# Fitting a minibinder to a bacterial response regulator receiver protein

The binder covers a patch of helices and an adjoining loop on the target, a bacterial response regulator receiver protein. Methionines, prolines and other nonpolar residues fill much of this surface, with acidic side chains alongside.

Target sequence: MHPGHVLVVDDDETIREVAQMALQLVGGWRVTTAPSGAEALRLAHMDPPDVILLDVMMPVVDGPSTLVRLRADPVTREVPVVFLTAKFTPGQAHEWSGSGLAGVIAKPFDPMTLADQVARLLERPA

Starting binder, 64 residues in three helices: MTKEEIKRQLKRMAKMVILVNEGGGPEKMSDLELIEKLLKYAEASPKVSDELIQVIKDYLKELQ

A model of the two together, with the target as the first chain:
């Protein structure tokens, strides 16, 4: 299995570090991290990942706003995005259904299965 | 990644695994308890590599 490139975006250092370790050591992914939406936009433009795990609730530029900006940039427009959210409800999945989101993962996530969850979401039709 | 960074990351990973699968309690556990549980969860997970399992086992030996 060829490792892919994941960009993990979350303002919580623990989430970034655990996700990075889980994706690298369990999944074999190359992982970069960003502490904010602004940094995520910059990194994704310079080194487009195969998927972005994007925290929904971030200060200044939240996840949904970051996604809009990713889609506006031709370099990053097609990169799959998976939301990370502590406040996942069934109605929110419907709210995001028109945005080209690859999926949603609840926080806290299981580090032993995170890589598999991401891989499965990337295999699903949009 | 240094040995100390790996140990810190394993403890953070253990805390999250326990929180998700057991609903709480990792804040009250010693490093030994955390890493013992992490090993059990890792060995139970079919996709976890032998390399990661060995890294956990090596740290567990230091704690014992």
């Amino acid at each position: 299995m060829h490792p892919g490139h994941v960009l993990v975006v979350d303002d919580d250092e623990t989430i970034r570090e655990v996700a990075q370790m889980a994706l690298q050591l369990v999944g074999g992914w190359r992982v970069t991290t960003a502490p904010s939406g602004a940094e995520a936009l910059r990194l994704a433009h310079m080194d487009p990942p195969d998927v972005i795990l994007l925290d929904v609730m971030m200060p200044v530029v939240d996840g949904p706003s970051t996604l809009v900006r990713l889609r506006a940039d031709p370099v990053t427009r097609e990169v799959p995005v998976v939301f990370l959210t502590a406040k996942f409800t069934p109605g929110q999945a419907h709210e995001w259904s028109g945005s080209g989101l690859a999926g949603v993962i609840a926080k806290p996530f299981d580090p032993m299965t995170l890589a598999d969850q991401v891989a499965r979401l990337l295999e699903r039709p949009a | 990644m240094t040995k100390e960074e790996i140990k810190r990351q394993l403890k953070r990973m253990a805390k999250m695994v326990i929180l998700v699968n057991e609903g709480g309690g990792p804040e009250k556990m010693s490093d030994l308890e955390l890493i013992e549980k992490l090993l059990k969860y890792a060995e139970a997970s079919p996709k976890v590599s032998d390399e990661l399992i060995q890294v956990i086992k090596d740290y567990l030996k230091e704690l014992q």

Every structure and outcome here comes from comparing computer predictions, and none is measured. Target residues are always marked as such, and all others belong to the binder. Each variant is made from the current lead, initially the starting binder, and compared with it.

## Helix 1 and the target's nonpolar patch

R12 forms a salt bridge with target E17, and V20 rests on target P108, F109 and D110. What consequence does R12L+V20I have for binding?

Result: Predicted binding becomes weaker. The model cannot place this variant reliably, so its contacts are unknown. Losing the positive charge may matter, but the two changes cannot be separated.

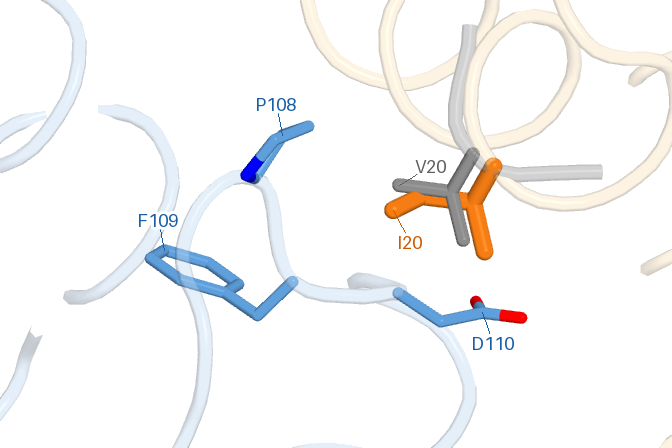
V20I beside target P108, F109 and D110, with the old side chain gray, the new one orange and target residues blue. Here and below, any dashes link polar atoms that lie close in one sampled model; only those that persist from model to model count as bonds in the text.

V17 touches target P111 and M112, while L52 meets target L25. With V17L+L52Y, is binding tightened or loosened?

Result: Tightened, by the look of the prediction, and this becomes the current lead. L17 keeps the same partners, Y52 adds target M21, and R12 gains a salt bridge to target E13. Either larger side chain may cover more nonpolar surface.

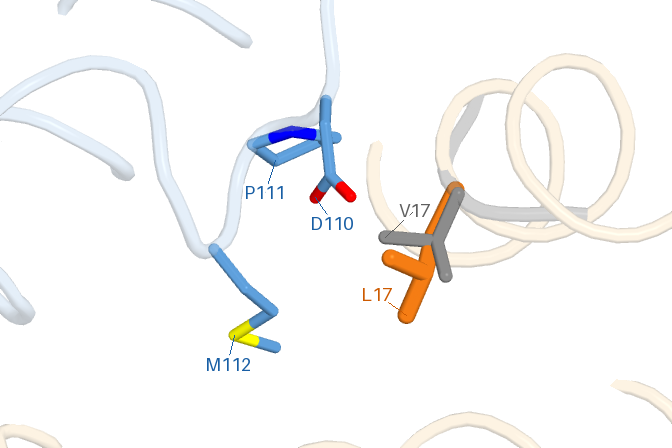
V17L beside target D110, P111 and M112.

Q9 lies against target E17 and M21, and Y52 against target M21 and L25. Would Q9I+Y52L be a stronger or a weaker candidate?

Result: Far stronger, the model suggests, and both changes are kept. I9 retains the glutamine's partners, while the restored L52 touches target L25 and M112. Isoleucine plausibly suits the oily target M21, though its contribution is not isolated.

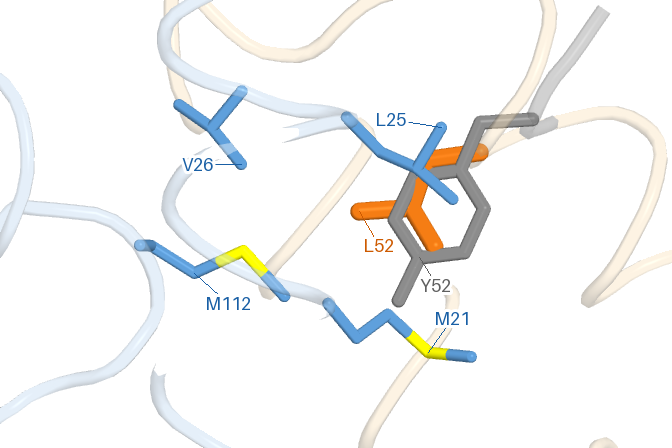
Y52L among target M21, L25, V26 and M112.

## The binder's loop and the target's acidic edge

V48, in the loop before helix 3, now contacts target V26. Is binding better after V48A, or not?

Result: Better, as modelled, making this the current lead. A48 only grazes target L25 and V26, but neighboring S49 gains contact with target L25. A smaller side chain may let the loop settle closer.

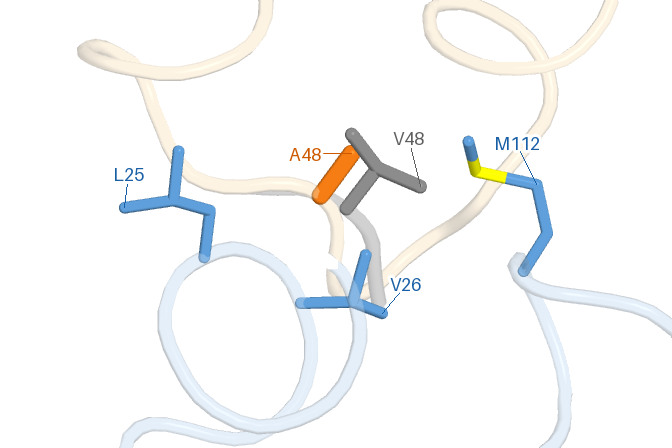
V48A near target L25, V26 and M112.

I9 sits against target E17 and M21. Do you estimate that I9T improves, impairs or maintains binding?

Result: It likely maintains predicted binding, and the current lead keeps I9. T9 holds both contacts and adds a hydrogen bond to target E17. Threonine and isoleucine both branch at the beta carbon, next to the backbone, so shape may count for more than polarity here.

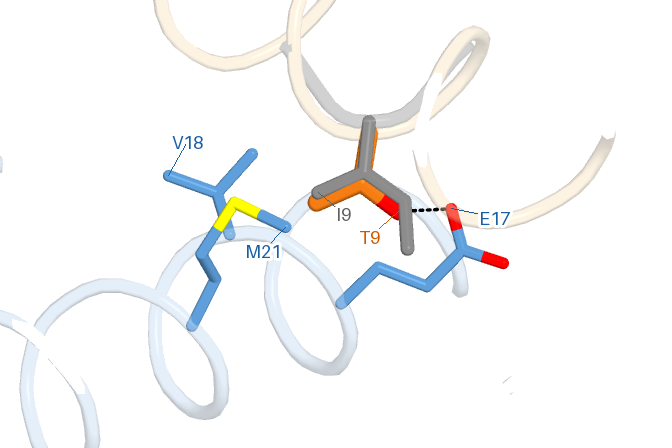
I9T beside target E17, V18 and M21.

R12 forms salt bridges with target E13 and E17 and a hydrogen bond with target T14. L52 touches target L25 and M112. Would R12M+L52I help or hurt the interaction?

Result: Hurt, and badly, in the prediction. M12 merely rests on target T14, while I52 touches target M21 and L25. Uncharged methionine cannot replace the salt bridges, a likely cost, although L52I may contribute.

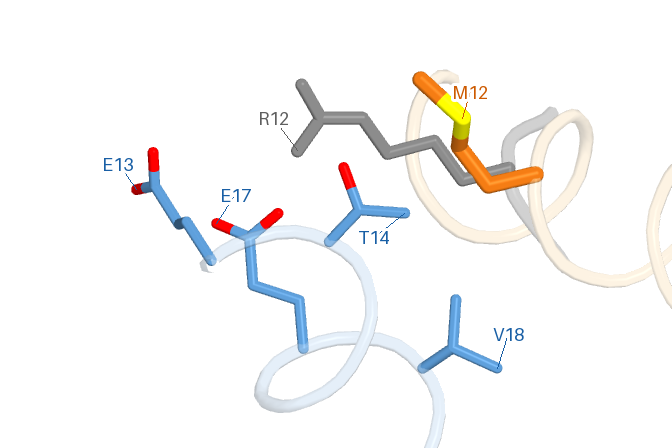
R12M among target E13, T14, E17 and V18.

R8 pairs its charge with target E17, and L38 on helix 2 just brushes target M112. What does R8L+L38R do to binding?

Result: Computed binding becomes much weaker, with no dependable placement on the target. Removing a salt bridge could be responsible, as could putting a charge where leucine may support the binder's core.

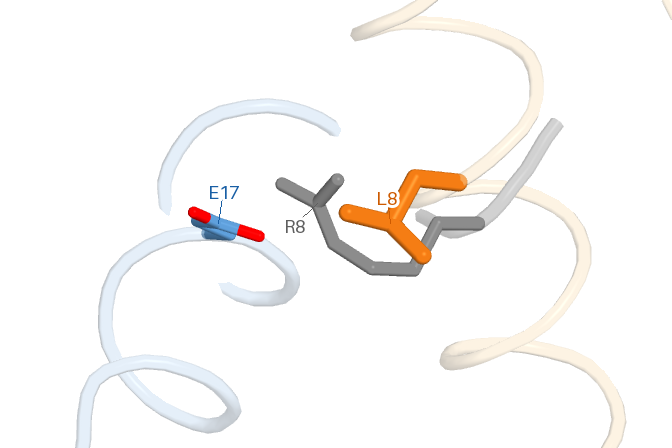
R8L near target E17.

## Around the target's loop

I6 has no lasting contact with the target, while L17 rests on target P111 and M112. Does I6V+L17V tighten or loosen binding?

Result: Seemingly neither, according to the model, so the current lead stands. V6 also lacks a steady partner, and V17 reaches both of the leucine's. Either nonpolar residue appears adequate at position 17.

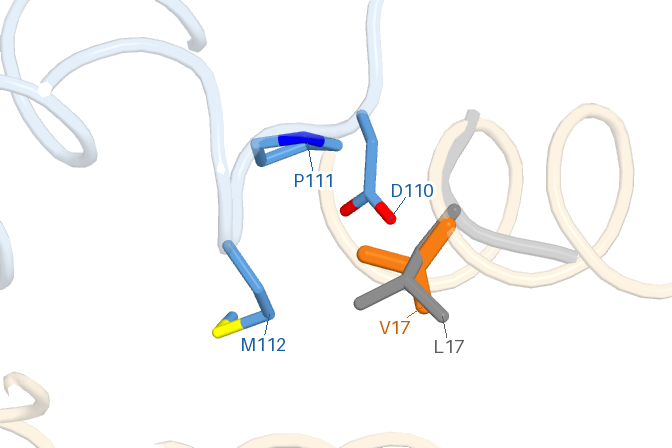
L17V beside target D110, P111 and M112.

V20 covers target P108, F109 and D110, and A48 skims target L25 and V26. Would V20Y+A48I make a stronger or a weaker candidate?

Result: Much weaker, it seems from the prediction. Y20 loses target P108, and I48 presses on target V26 and M112. Hydrogen bonds from R12, N21 and S49 to the target disappear. Extra bulk at either site may shift the binder.

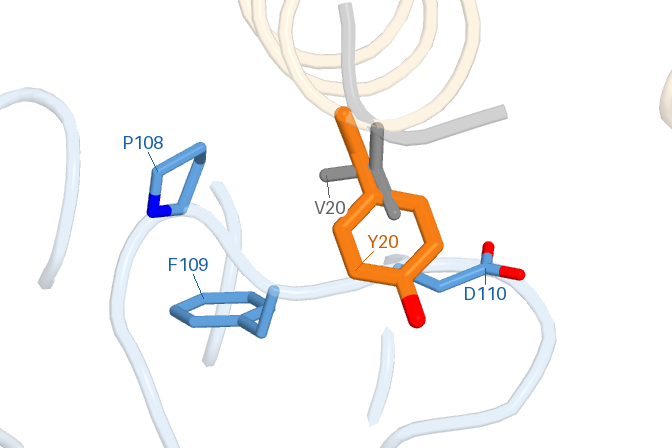
V20Y beside target P108, F109 and D110.

L19 contacts target P108, and A42 on helix 2 contacts target M112. Is binding better after L19P+A42L, or not?

Result: It is predicted to be far worse, and no trustworthy bound arrangement emerges. Proline lacks the backbone hydrogen bond donor that a helix uses and may distort helix 1, while leucine may overfill the alanine's space.

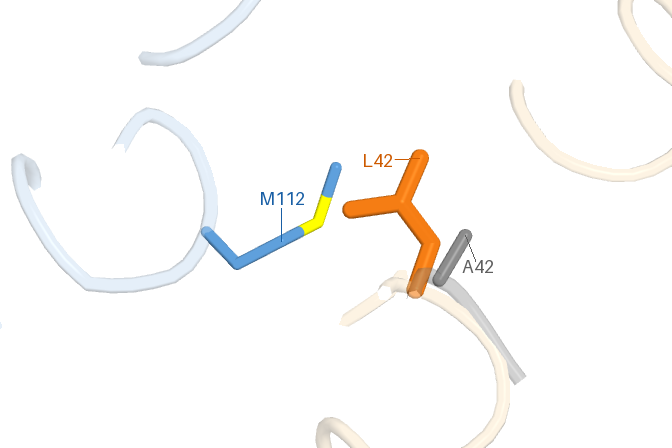
A42L near target M112, with the variant laid onto the earlier design's pose.

## Around target M21

I9 meets target E17 and M21, while N21 hydrogen-bonds to target D110. Would you expect I9R+N21Y to improve, impair or maintain binding?

Result: It likely impairs binding, as computed. Yet R9 adds a salt bridge to target E17 and a hydrogen bond to target Q20, and Y21 still bonds to target D110. Although S49 no longer lies snugly against target L25, the contacts offer little explanation.

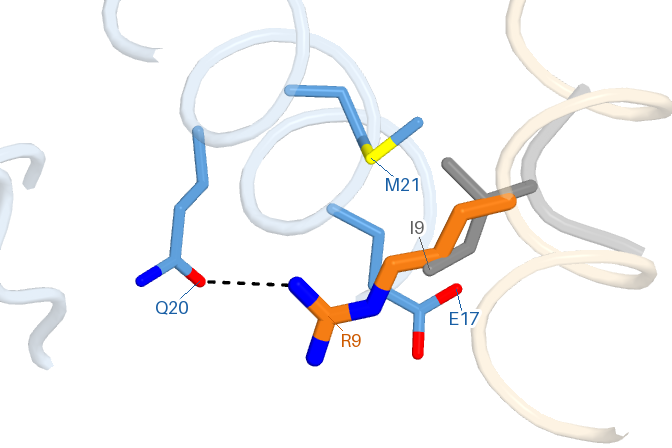
I9R beside target E17, Q20 and M21.

M13 nestles among target V18, M21, A22 and P111, and A42 touches target M112. Would M13I+A42T help or hurt?

Result: Hurt greatly, the model predicts. I13 misses target A22, T42 hardly reaches target M112, and S49 loses its hold on target L25. Long, flexible methionine may fit where branched isoleucine cannot, though A42T could share the blame.

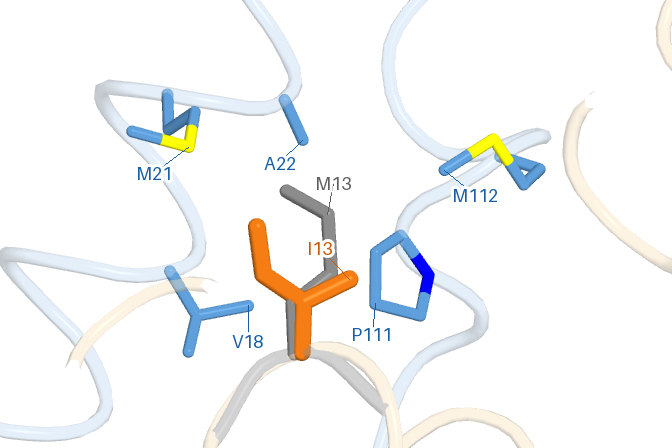
M13I among target V18, M21, A22, P111 and M112.

I9 leans on target E17 and M21. What consequence does I9L have for binding?

Result: Predicted binding becomes far weaker. L9 touches the same residues, so the contacts do not explain the drop. Since threonine is tolerated, a reasonable inference is that this site prefers beta branching, which leucine lacks.

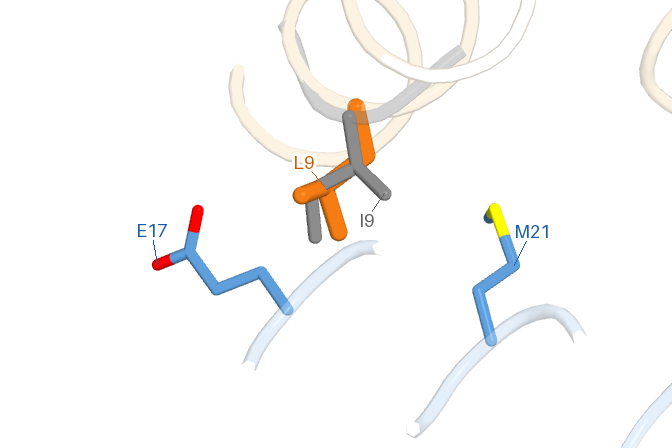
I9L beside target E17 and M21.

## Along helix 1

K15 makes no consistent target contact, and L17 lies on target P111 and M112. With K15R+L17V, is binding tightened or loosened?

Result: Neither, by the look of the model, and the changes are not kept. R15 finds no steady partner. V17 retains only target P111, but M13 picks up target M112, perhaps compensating.

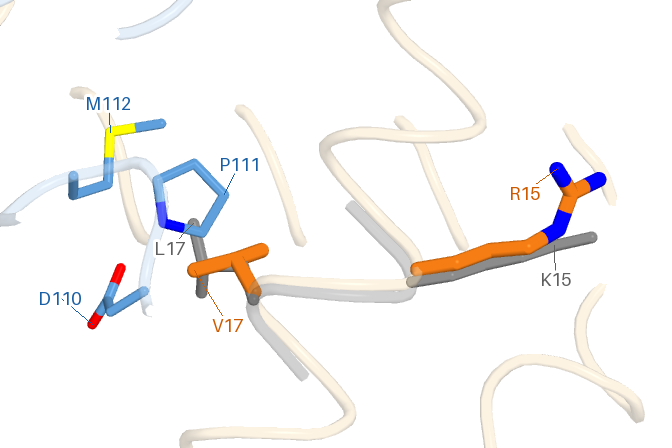
K15R+L17V with target D110, P111 and M112.

I9 contacts target E17 and M21, while loop residue S45 lightly brushes target V26 and M112. Would I9W+S45F be a stronger or a weaker candidate?

Result: Far weaker, as predicted. W9 adds target Q20, and F45 makes fuller contact with the serine's partners. However, M13 loses target V18 and A22, and R12 loses its hydrogen bond to target T14. One or both rings may prop the interface open.

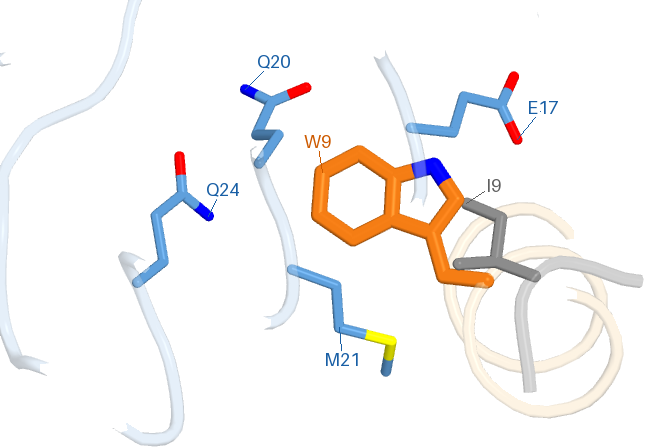
I9W among target E17, Q20, M21 and Q24.

V20 sits over target P108, F109 and D110. Is binding better after V20Y alone, or not?

Result: No, computed binding is far worse. Y20 keeps these partners, but M16 loses target P108 and N21 loses its hydrogen bond to target D110. The ring probably displaces its neighbors, and could by itself account for the outcome of V20Y+A48I.

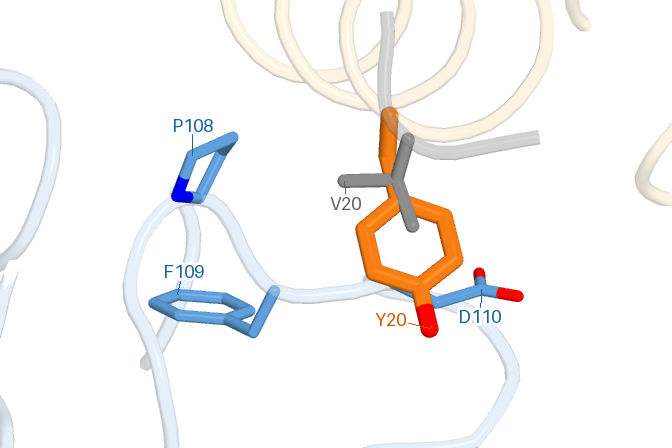
V20Y with target P108, F109 and D110.

## The whole interface

The best design carries Q9I+V17L+V48A and is predicted to bind far better than the start, with a confidently modelled interface.

Its sequence: MTKEEIKRILKRMAKMLILVNEGGGPEKMSDLELIEKLLKYAEASPKASDELIQVIKDYLKELQ

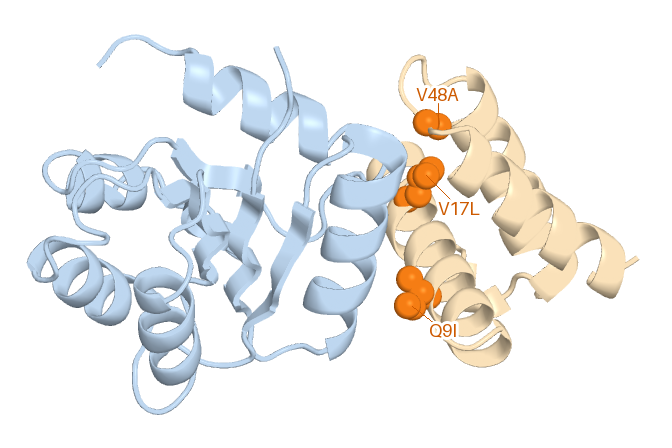
The final complex, with the target pale blue, the binder pale orange and side chains that differ from the start as orange spheres.

The predictions favor a helix 1 that offers positive charge to the acidic edge and nonpolar side chains to the patch beside it. R8 and R12 pair with target glutamates, M13 reaches between the target's helix and loop, and M16, L17, L19 and V20 cover that loop, with N21 bonding to target D110. Position 9 does best with beta-branched isoleucine or threonine, while position 17 appears to accept leucine or valine.

Elsewhere, they favor a small residue at position 48, with S49 and L52 against target L25. They argue most directly against leucine at position 9 and tyrosine at position 20. Paired changes also suggest, less certainly, keeping R8, R12, M13 and A42, and avoiding proline within helix 1, charge at position 38 and added bulk in the binder's loop.